The starting design is a nanobody facing a largely helical patch of a DUF2853 domain-containing protein from a Verrucomicrobiales bacterium.

Target: MSRLDDLMEQYISDLTEMGEPVDKKFLFAVVKACGPAIYRKDSSLVASSDPEELGRVKNNFLIGKLGLKDTEKVDAGLAEVAQKYSKPNKHRVVFYYLLARKFKKRAALMR

Starting nanobody: EVQLQASGGGLVQAGGSLRLSCAASGRTDDILRVAWFRQAPGKEREFVTAILWFVDVPSYTDSVKGRFTISRDNAKNTVYLEMNSLKPEDTAVYYCATKAHVYDSSLGRYVFQYYWGQGTQVTVSS

Co-folded model of the target and the binder:
């Protein structure tokens, strides 16, 4: 099986463990949005306890890709997802999936 | 539960072409990927090709690269295997399979498990 097949299984397992809906079509849209970074050890994960990392997620993904404005609601939602996804190894794809669902930006990634 | 129906097998001369179909029904939103396996007489079932269900991302075993093409038709919930430049070594029963994430009550957790369709015979004569 391909490396992507293995990663998809890991993403689905994490979402299922958290009791989250598993929208495979949307999950794949998030995979495409993350690009080849998903295959690199350091860039495939999110250090959600690192304020600089969360700042980059906010500015590049939430604001830049999803078109959200820099608001207290965005900051609160980012913190909420960071707390919810409590595994030691946090896949960037899963983190982004949870954020995009929280802010109801599924359609923005499905183009 | 996902049900799979493989079809399109037959007898063809070496160098010929054949198109197999795998129709999926039931809980098709549960499908992650569809794969083709084959089993020649006296041999173990082996991977041939797969495609991710929601995107056109195929993979192939080395012996079929350049000769076989996997594709899907979203409207028909069907995966196709176009086999060209067939060789006698391609003679086998071909199976389509899906991998689904299902709850296993005996283990108390979700597991990934293959679901198999009925096979279709492909015979390539020299």
């Amino acid at each position: 099986m391909s490396r992507l097949d293995d990663l998809m299984e890991q993403y689905i397992s994490d979402l299922t463990e958290m009791g989250e809906p598993v929208d495979k079509k949307f999950l794949f849209a998030v995979v495409k949005a993350c690009g080849p970074a998903i295959y690199r050890k350091d860039s495939s994960l999110v250090a959600s306890s690192d304020p600089e990392e969360l700042g980059r997620v906010k500015n590049n993904f939430l604001i830049g890709k999803l078109g959200l404005k820099d608001t207290e609601k965005v900051d609160a939602g980012l913190a909420e997802v960071a707390q919810k996804y409590s595994k030691p190894n946090k896949h960037r794809v899963v983190f982004y999936y949870l954020l995009a669902r929280k802010f109801k930006k599924r359609a923005a990634l499905m183009r | 539960e996902v049900q799979l129906q493989a079809s399109g097998g037959g007898l063809v001369q070496a160098g010929g072409s054949l198109r197999l179909s795998c129709a999926a029904s039931g809980r098709t939103d549960d499908i992650l990927r569809v794969a083709w396996f084959r089993q020649a007489p006296g041999k173990e079932r082996e991977f041939v090709t797969a495609i991710l269900w929601f995107v056109d991302v195929p993979s192939y075993t080395d012996s079929v690269k350049g000769r076989f093409t996997i594709s899907r038709d979203n409207a028909k919930n069907t995966v196709y295997l176009e086999m060209n430049s067939l060789k006698p070594e391609d003679t086998a029963v071909y199976y389509c399979a899906t991998k689904a994430h299902v709850y296993d009550s005996s283990l108390g957790r979700y597991v990934f498990q293959y679901y198999w369709g009925q096979g279709t015979q492909v015979t390539v004569s020299s």

Numbering runs sequentially along each chain, without an antibody scheme. All structures and binding effects here are computed predictions, not measurements.

In CDR1, Leu32 lies against target Met8 and Ile12, while Arg33 forms salt bridges with Asp5 and Glu9. CDR2 covers target Leu4, Lys24, Lys25 and Phe28, and CDR3 covers Glu9, Ile12 and Thr16. Each design changes the template, the best nanobody so far.

## Design 1

Problem: D29F/F54M replaces Asp29, which grazes target Lys24, and Phe54, which rests on Lys24 and Lys25. Is it predicted to at least match the template?

Solution: No, it falls short. No reliable pose emerges, so contacts cannot explain the loss.

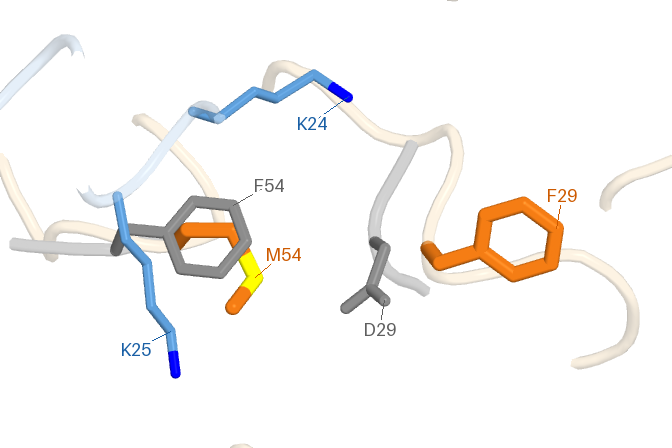
D29F/F54M near target Lys24 and Lys25, with old side chains gray, new ones orange and target residues blue. Throughout, dashed lines are the polar contacts of just the one model drawn; the text follows the consensus of the predictions, so the two can differ.

## Design 2

Problem: L52M/F54L changes CDR2, where Leu52 touches target Leu4 and Phe28, and Phe54 touches Lys24 and Lys25. Is modelled binding better?

Solution: No, about the same. Met52 meets target Leu4 and Asp5, and Leu54 meets Lys25 and Phe28, apparently trading equivalent nonpolar contacts.

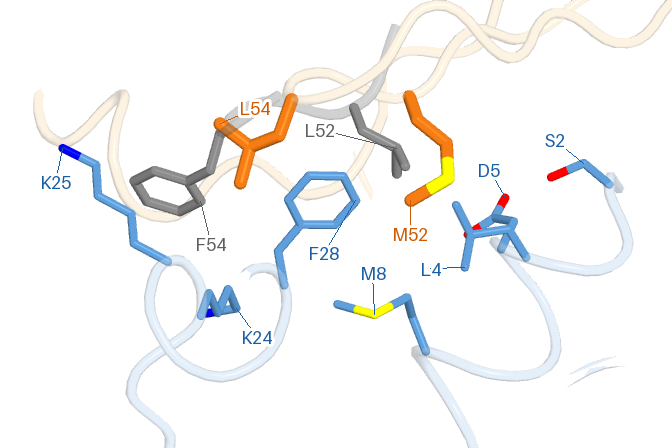
L52M/F54L with target Leu4, Asp5, Lys24, Lys25 and Phe28.

## Design 3

Problem: Y110S/F112Y alters CDR3, where Tyr110 covers target Thr16 and Phe112 covers Glu9 and Ile12. Where does its predicted binding rank?

Solution: Below the template, with an uncertain pose. Losing the ring over Thr16 may hurt, as may the hydroxyl added at 112.

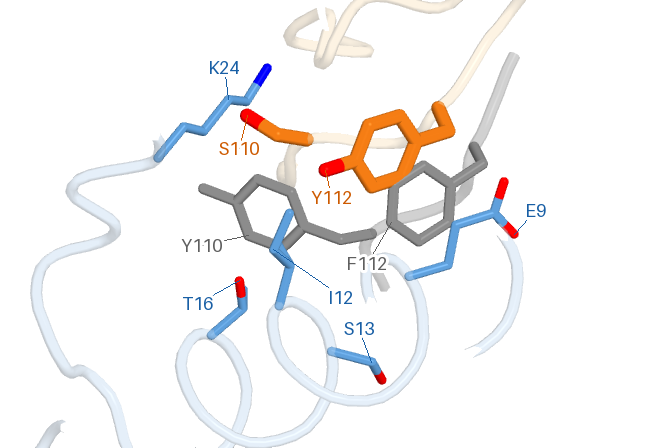
Y110S/F112Y with target Glu9, Ile12 and Thr16.

## Design 4

Problem: R33E/Y114L replaces Arg33, which pairs with target Asp5 and Glu9, and Tyr114, which brushes Met1. Does the modelled binder become less sticky?

Solution: Yes, less sticky, and its placement is unclear. The two target acids probably repel Glu33, though this change is not isolated.

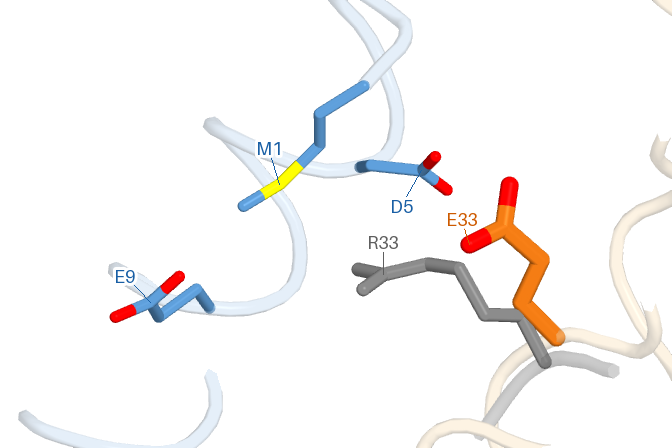
R33E with target Met1, Asp5 and Glu9.

## Design 5

Problem: R33H replaces the same arginine, which also touches target Met1. Is affinity expected to increase?

Solution: Yes, and R33H enters the template. His33 keeps only the Met1 contact. Binder Asp29 gains a backbone hydrogen bond to target Lys24 and Val57 reaches Phe28, while Leu32 leaves Ile12 and His101 loses its hydrogen bond to Thr16. A shorter side chain may let the loops settle better, outweighing the lost salt bridges.

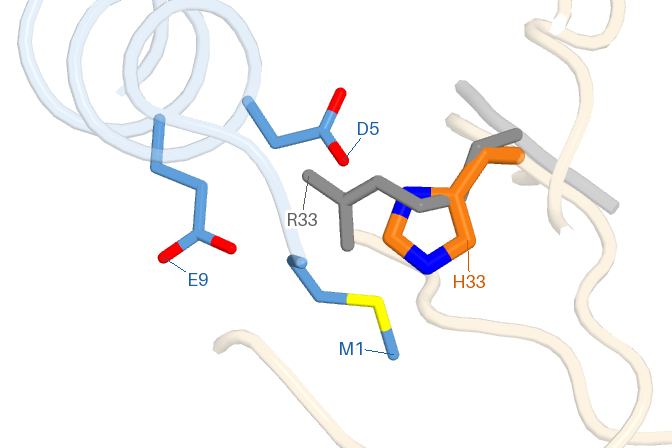
R33H with target Met1, Asp5 and Glu9.

## Design 6

Problem: H33N/V55W replaces His33, against target Met1, and Val55, against Phe28. Is predicted binding worse or better?

Solution: Better, and both changes are kept. Asn33 hydrogen-bonds to target Asp5. Trp55 spreads over Met8, Lys24 and Phe28 and hydrogen-bonds to the Lys24 backbone. Binder Leu32 also reaches target Glu9, and Leu52 reaches Asp5. The broad indole plausibly covers nonpolar surface that valine cannot, though either change may contribute.

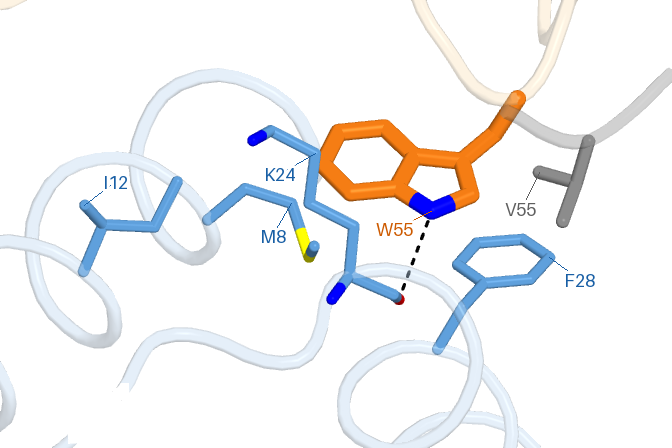
V55W with target Met8, Lys24 and Phe28.

## Design 7

Problem: F54D/F112W replaces Phe54, beside target Lys24, and Phe112, over Glu9 and Ile12. Is it predicted to at least match the template?

Solution: Yes, it surpasses it and becomes the template. Asp54 forms a salt bridge with target Lys24, while Trp112 keeps the old contacts and hydrogen-bonds to Ser13. Each adds a suitable polar partner, so the credit cannot be divided.

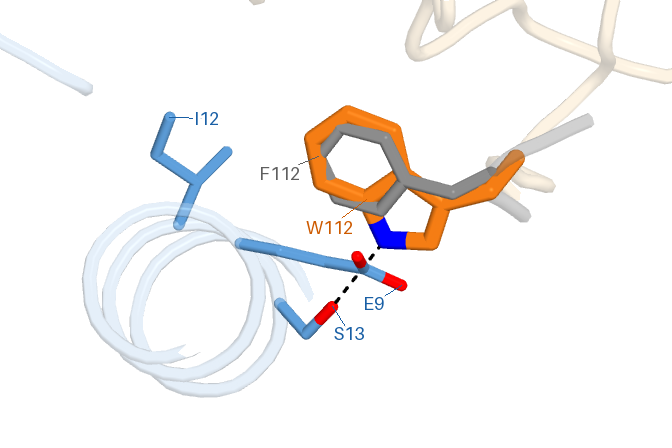
F112W with target Glu9, Ile12 and Ser13.

## Design 8

Problem: V111I enlarges a CDR3 residue with no lasting target contact. Is modelled binding better?

Solution: No, about the same. Ile111 also stays clear of the target, which probably explains the indifference.

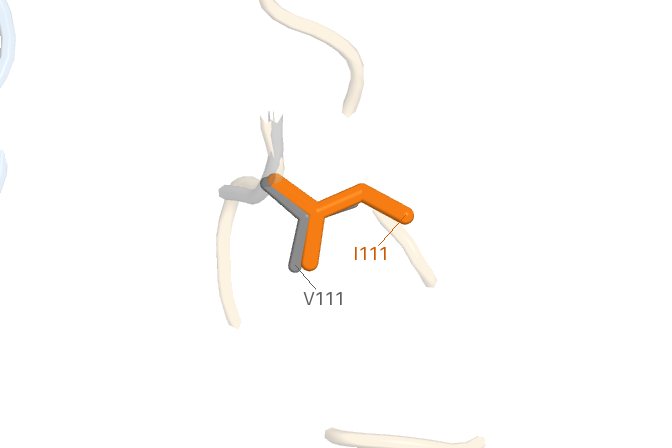
V111I, with no target residue near enough to draw.

## Design 9

Problem: W55V/H101L removes Trp55 from target Met8, Lys24 and Phe28, and His101 from Ile12 and Thr16. Where does its predicted binding rank?

Solution: Far below the template, with no dependable pose. Valine lacks the indole's reach and hydrogen-bond donor, a likely cause, although Leu101 may also hurt.

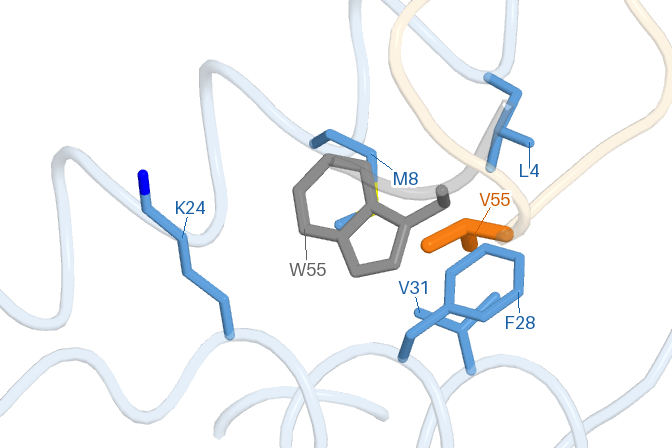
W55V laid onto the template's pose, with target Met8, Lys24 and Phe28.

## Design 10

Problem: W55V/P58T removes the same tryptophan along with Pro58, which sits away from the target. Does the modelled binder become less sticky?

Solution: Yes, much less. Val55 touches target Lys25 and Phe28 but loses Met8 and Lys24, although the backbone of binder Ile31 now bonds to Lys24. Thr58 makes no steady contact. The repeated large loss points to Trp55, though threonine could also disturb the loop.

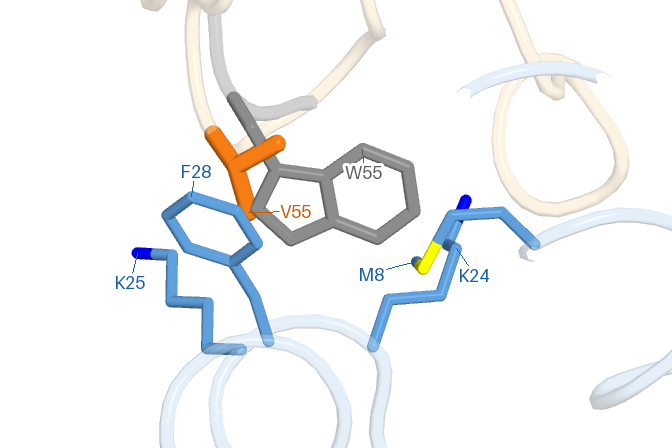
W55V with target Met8, Lys24, Lys25 and Phe28.

## Design 11

Problem: L32F/Y114F replaces Leu32, against target Glu9, and Tyr114, at the edge of Met1. Is affinity expected to increase?

Solution: No, it is expected to hold steady. Phe32 spans target Asp5, Met8, Glu9 and Ile12, but Phe114 makes no steady contact and binder Asp29 loses its bond to Lys24. Gains and losses may cancel.

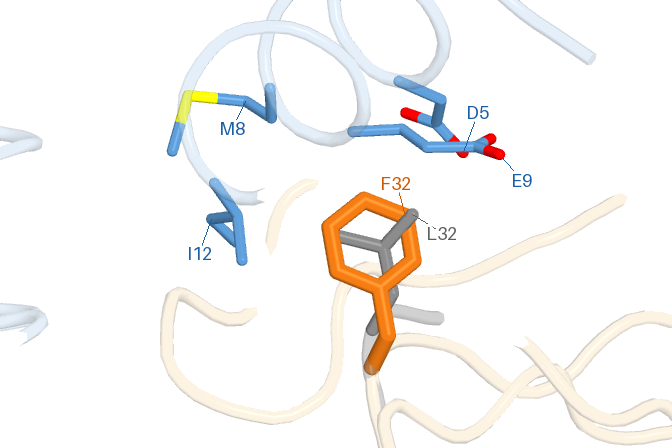
L32F with target Asp5, Met8, Glu9 and Ile12.

## Design 12

Problem: L52N/D54Y replaces Leu52, against target Leu4 and Asp5, and Asp54, paired with Lys24. Is predicted binding worse or better?

Solution: Far worse. Asn52 hydrogen-bonds to target Asp5 but leaves Leu4, and Tyr54 touches Lys24 and Lys25 without a salt bridge. Binder Asn33 and Trp55 lose their hydrogen bonds too, suggesting that the damage spreads beyond the changed positions.

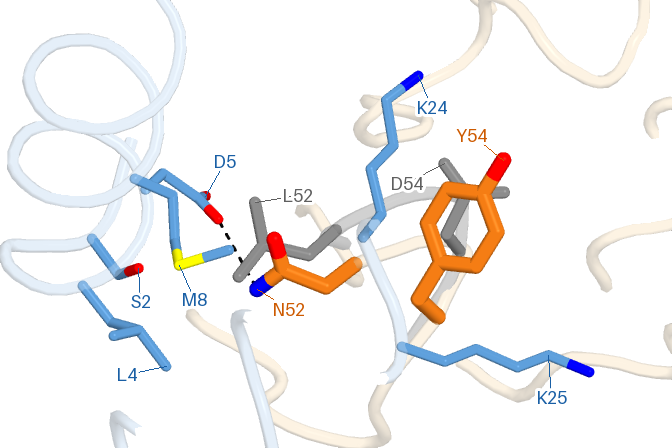
L52N/D54Y with target Leu4, Asp5, Lys24 and Lys25.

## Design 13

Problem: H101N/Y110N replaces His101, on target Ile12 and Thr16, and Tyr110, on Thr16. Is it predicted to at least match the template?

Solution: No, it falls short. Asn101 only skims Thr16 and Asn110 loses contact. Small amides probably cover this helix less well than rings.

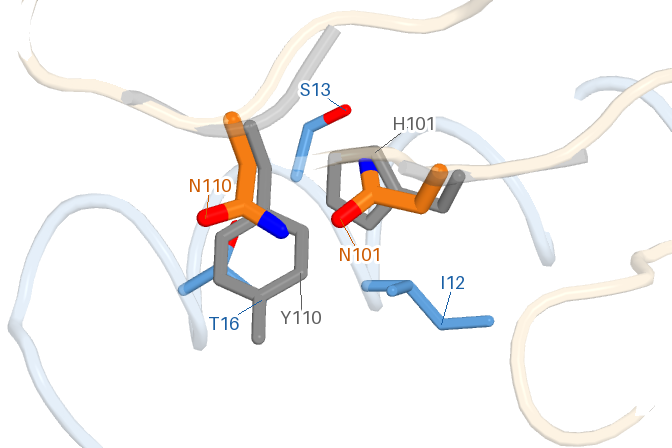
H101N/Y110N with target Ile12, Ser13 and Thr16.

## Design 14

Problem: Y114D puts an acid where tyrosine brushes target Met1. Is modelled binding better?

Solution: No, about the same. Asp114 makes no steady contact, and binder Lys99 loses its salt bridge to target Glu9. Neither lost contact seems essential here.

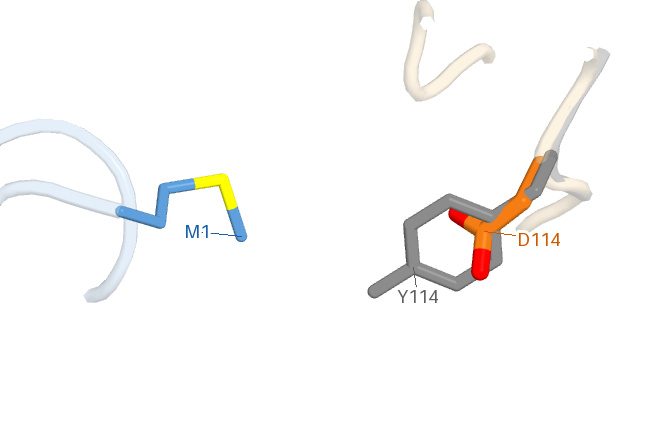
Y114D with target Met1.

## Design 15

Problem: L107I changes a CDR3 leucine that stays off the target. Where does its predicted binding rank?

Solution: Level with the template. Ile107 also stays away, so the different branching probably goes unnoticed.

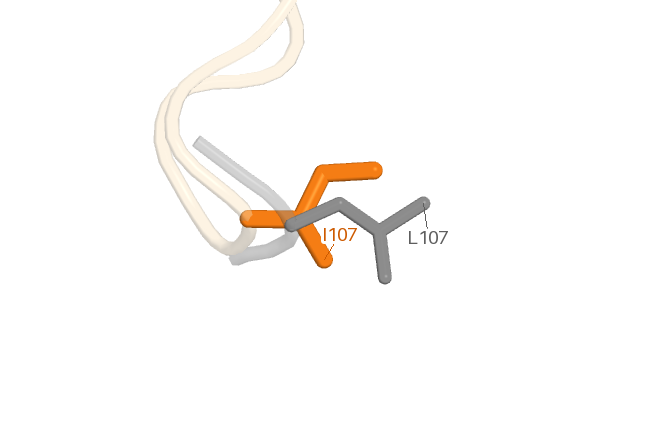
L107I, with no target residue near enough to draw.

## Design 16

Problem: I31Y/Y110N replaces Ile31, which grazes target Lys24, and Tyr110, which covers Thr16. Does the modelled binder become less sticky?

Solution: Yes, much less, and no trustworthy pose remains. Tyr31 may crowd Lys24 while Asn110 uncovers Thr16, but their effects cannot be separated.

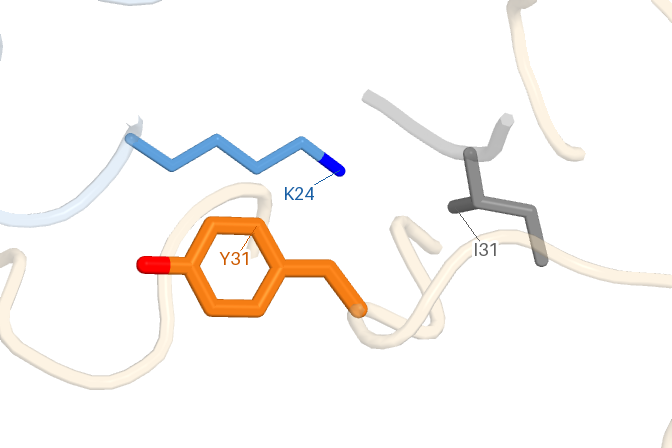
I31Y laid onto the template's pose, with target Lys24.

## Design 17

Problem: L32H replaces the CDR1 leucine against target Glu9. Is affinity expected to increase?

Solution: No, a large decrease is expected. His32 touches target Met8 and hydrogen-bonds to the side chain and backbone of Asp5, while binder Phe37 reaches Met1. These contacts do not explain the loss. Since phenylalanine is tolerated, burying a polar ring may be the cost.

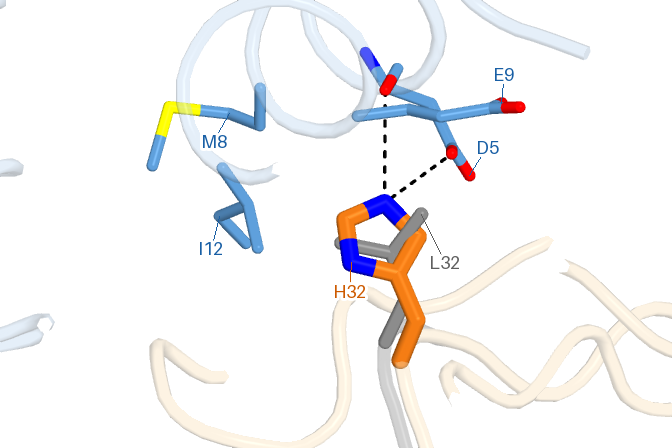
L32H with target Asp5, Met8, Glu9 and Ile12.

## The best design

Design 7 is best overall, carrying R33N/F54D/V55W/F112W. It is predicted to bind far better than the start, with a confidently modelled interface.

Final nanobody: EVQLQASGGGLVQAGGSLRLSCAASGRTDDILNVAWFRQAPGKEREFVTAILWDWDVPSYTDSVKGRFTISRDNAKNTVYLEMNSLKPEDTAVYYCATKAHVYDSSLGRYVWQYYWGQGTQVTVSS

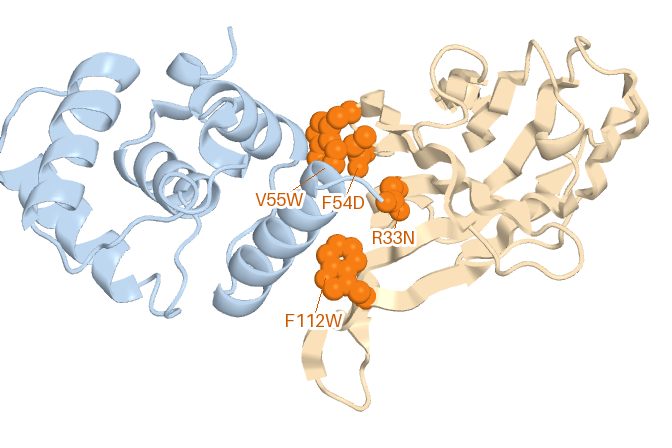
The final complex, with the target pale blue, the binder pale orange and side chains that differ from the start as orange spheres.

## What this target wants

The predictions favor tryptophan at binder position 55, covering target Met8, Lys24 and Phe28, beside an acid at 54 that pairs with Lys24. They favor a compact, neutral polar residue at 33 near target Asp5, and nonpolar side chains at 32 and 52. In CDR3, they favor tryptophan at 112 over target Glu9, Ile12 and Ser13, with the rings of His101 and Tyr110 covering Thr16. Much of this evidence comes from paired changes.

They argue against histidine at 32 and, less directly, against an acid at 33, valine at 55, small polar residues at 110 and the L52N/D54Y pair. Binder positions 107, 111 and 114 appear tolerant but offer no predicted gain. Extra contacts or hydrogen bonds alone do not ensure better predicted binding.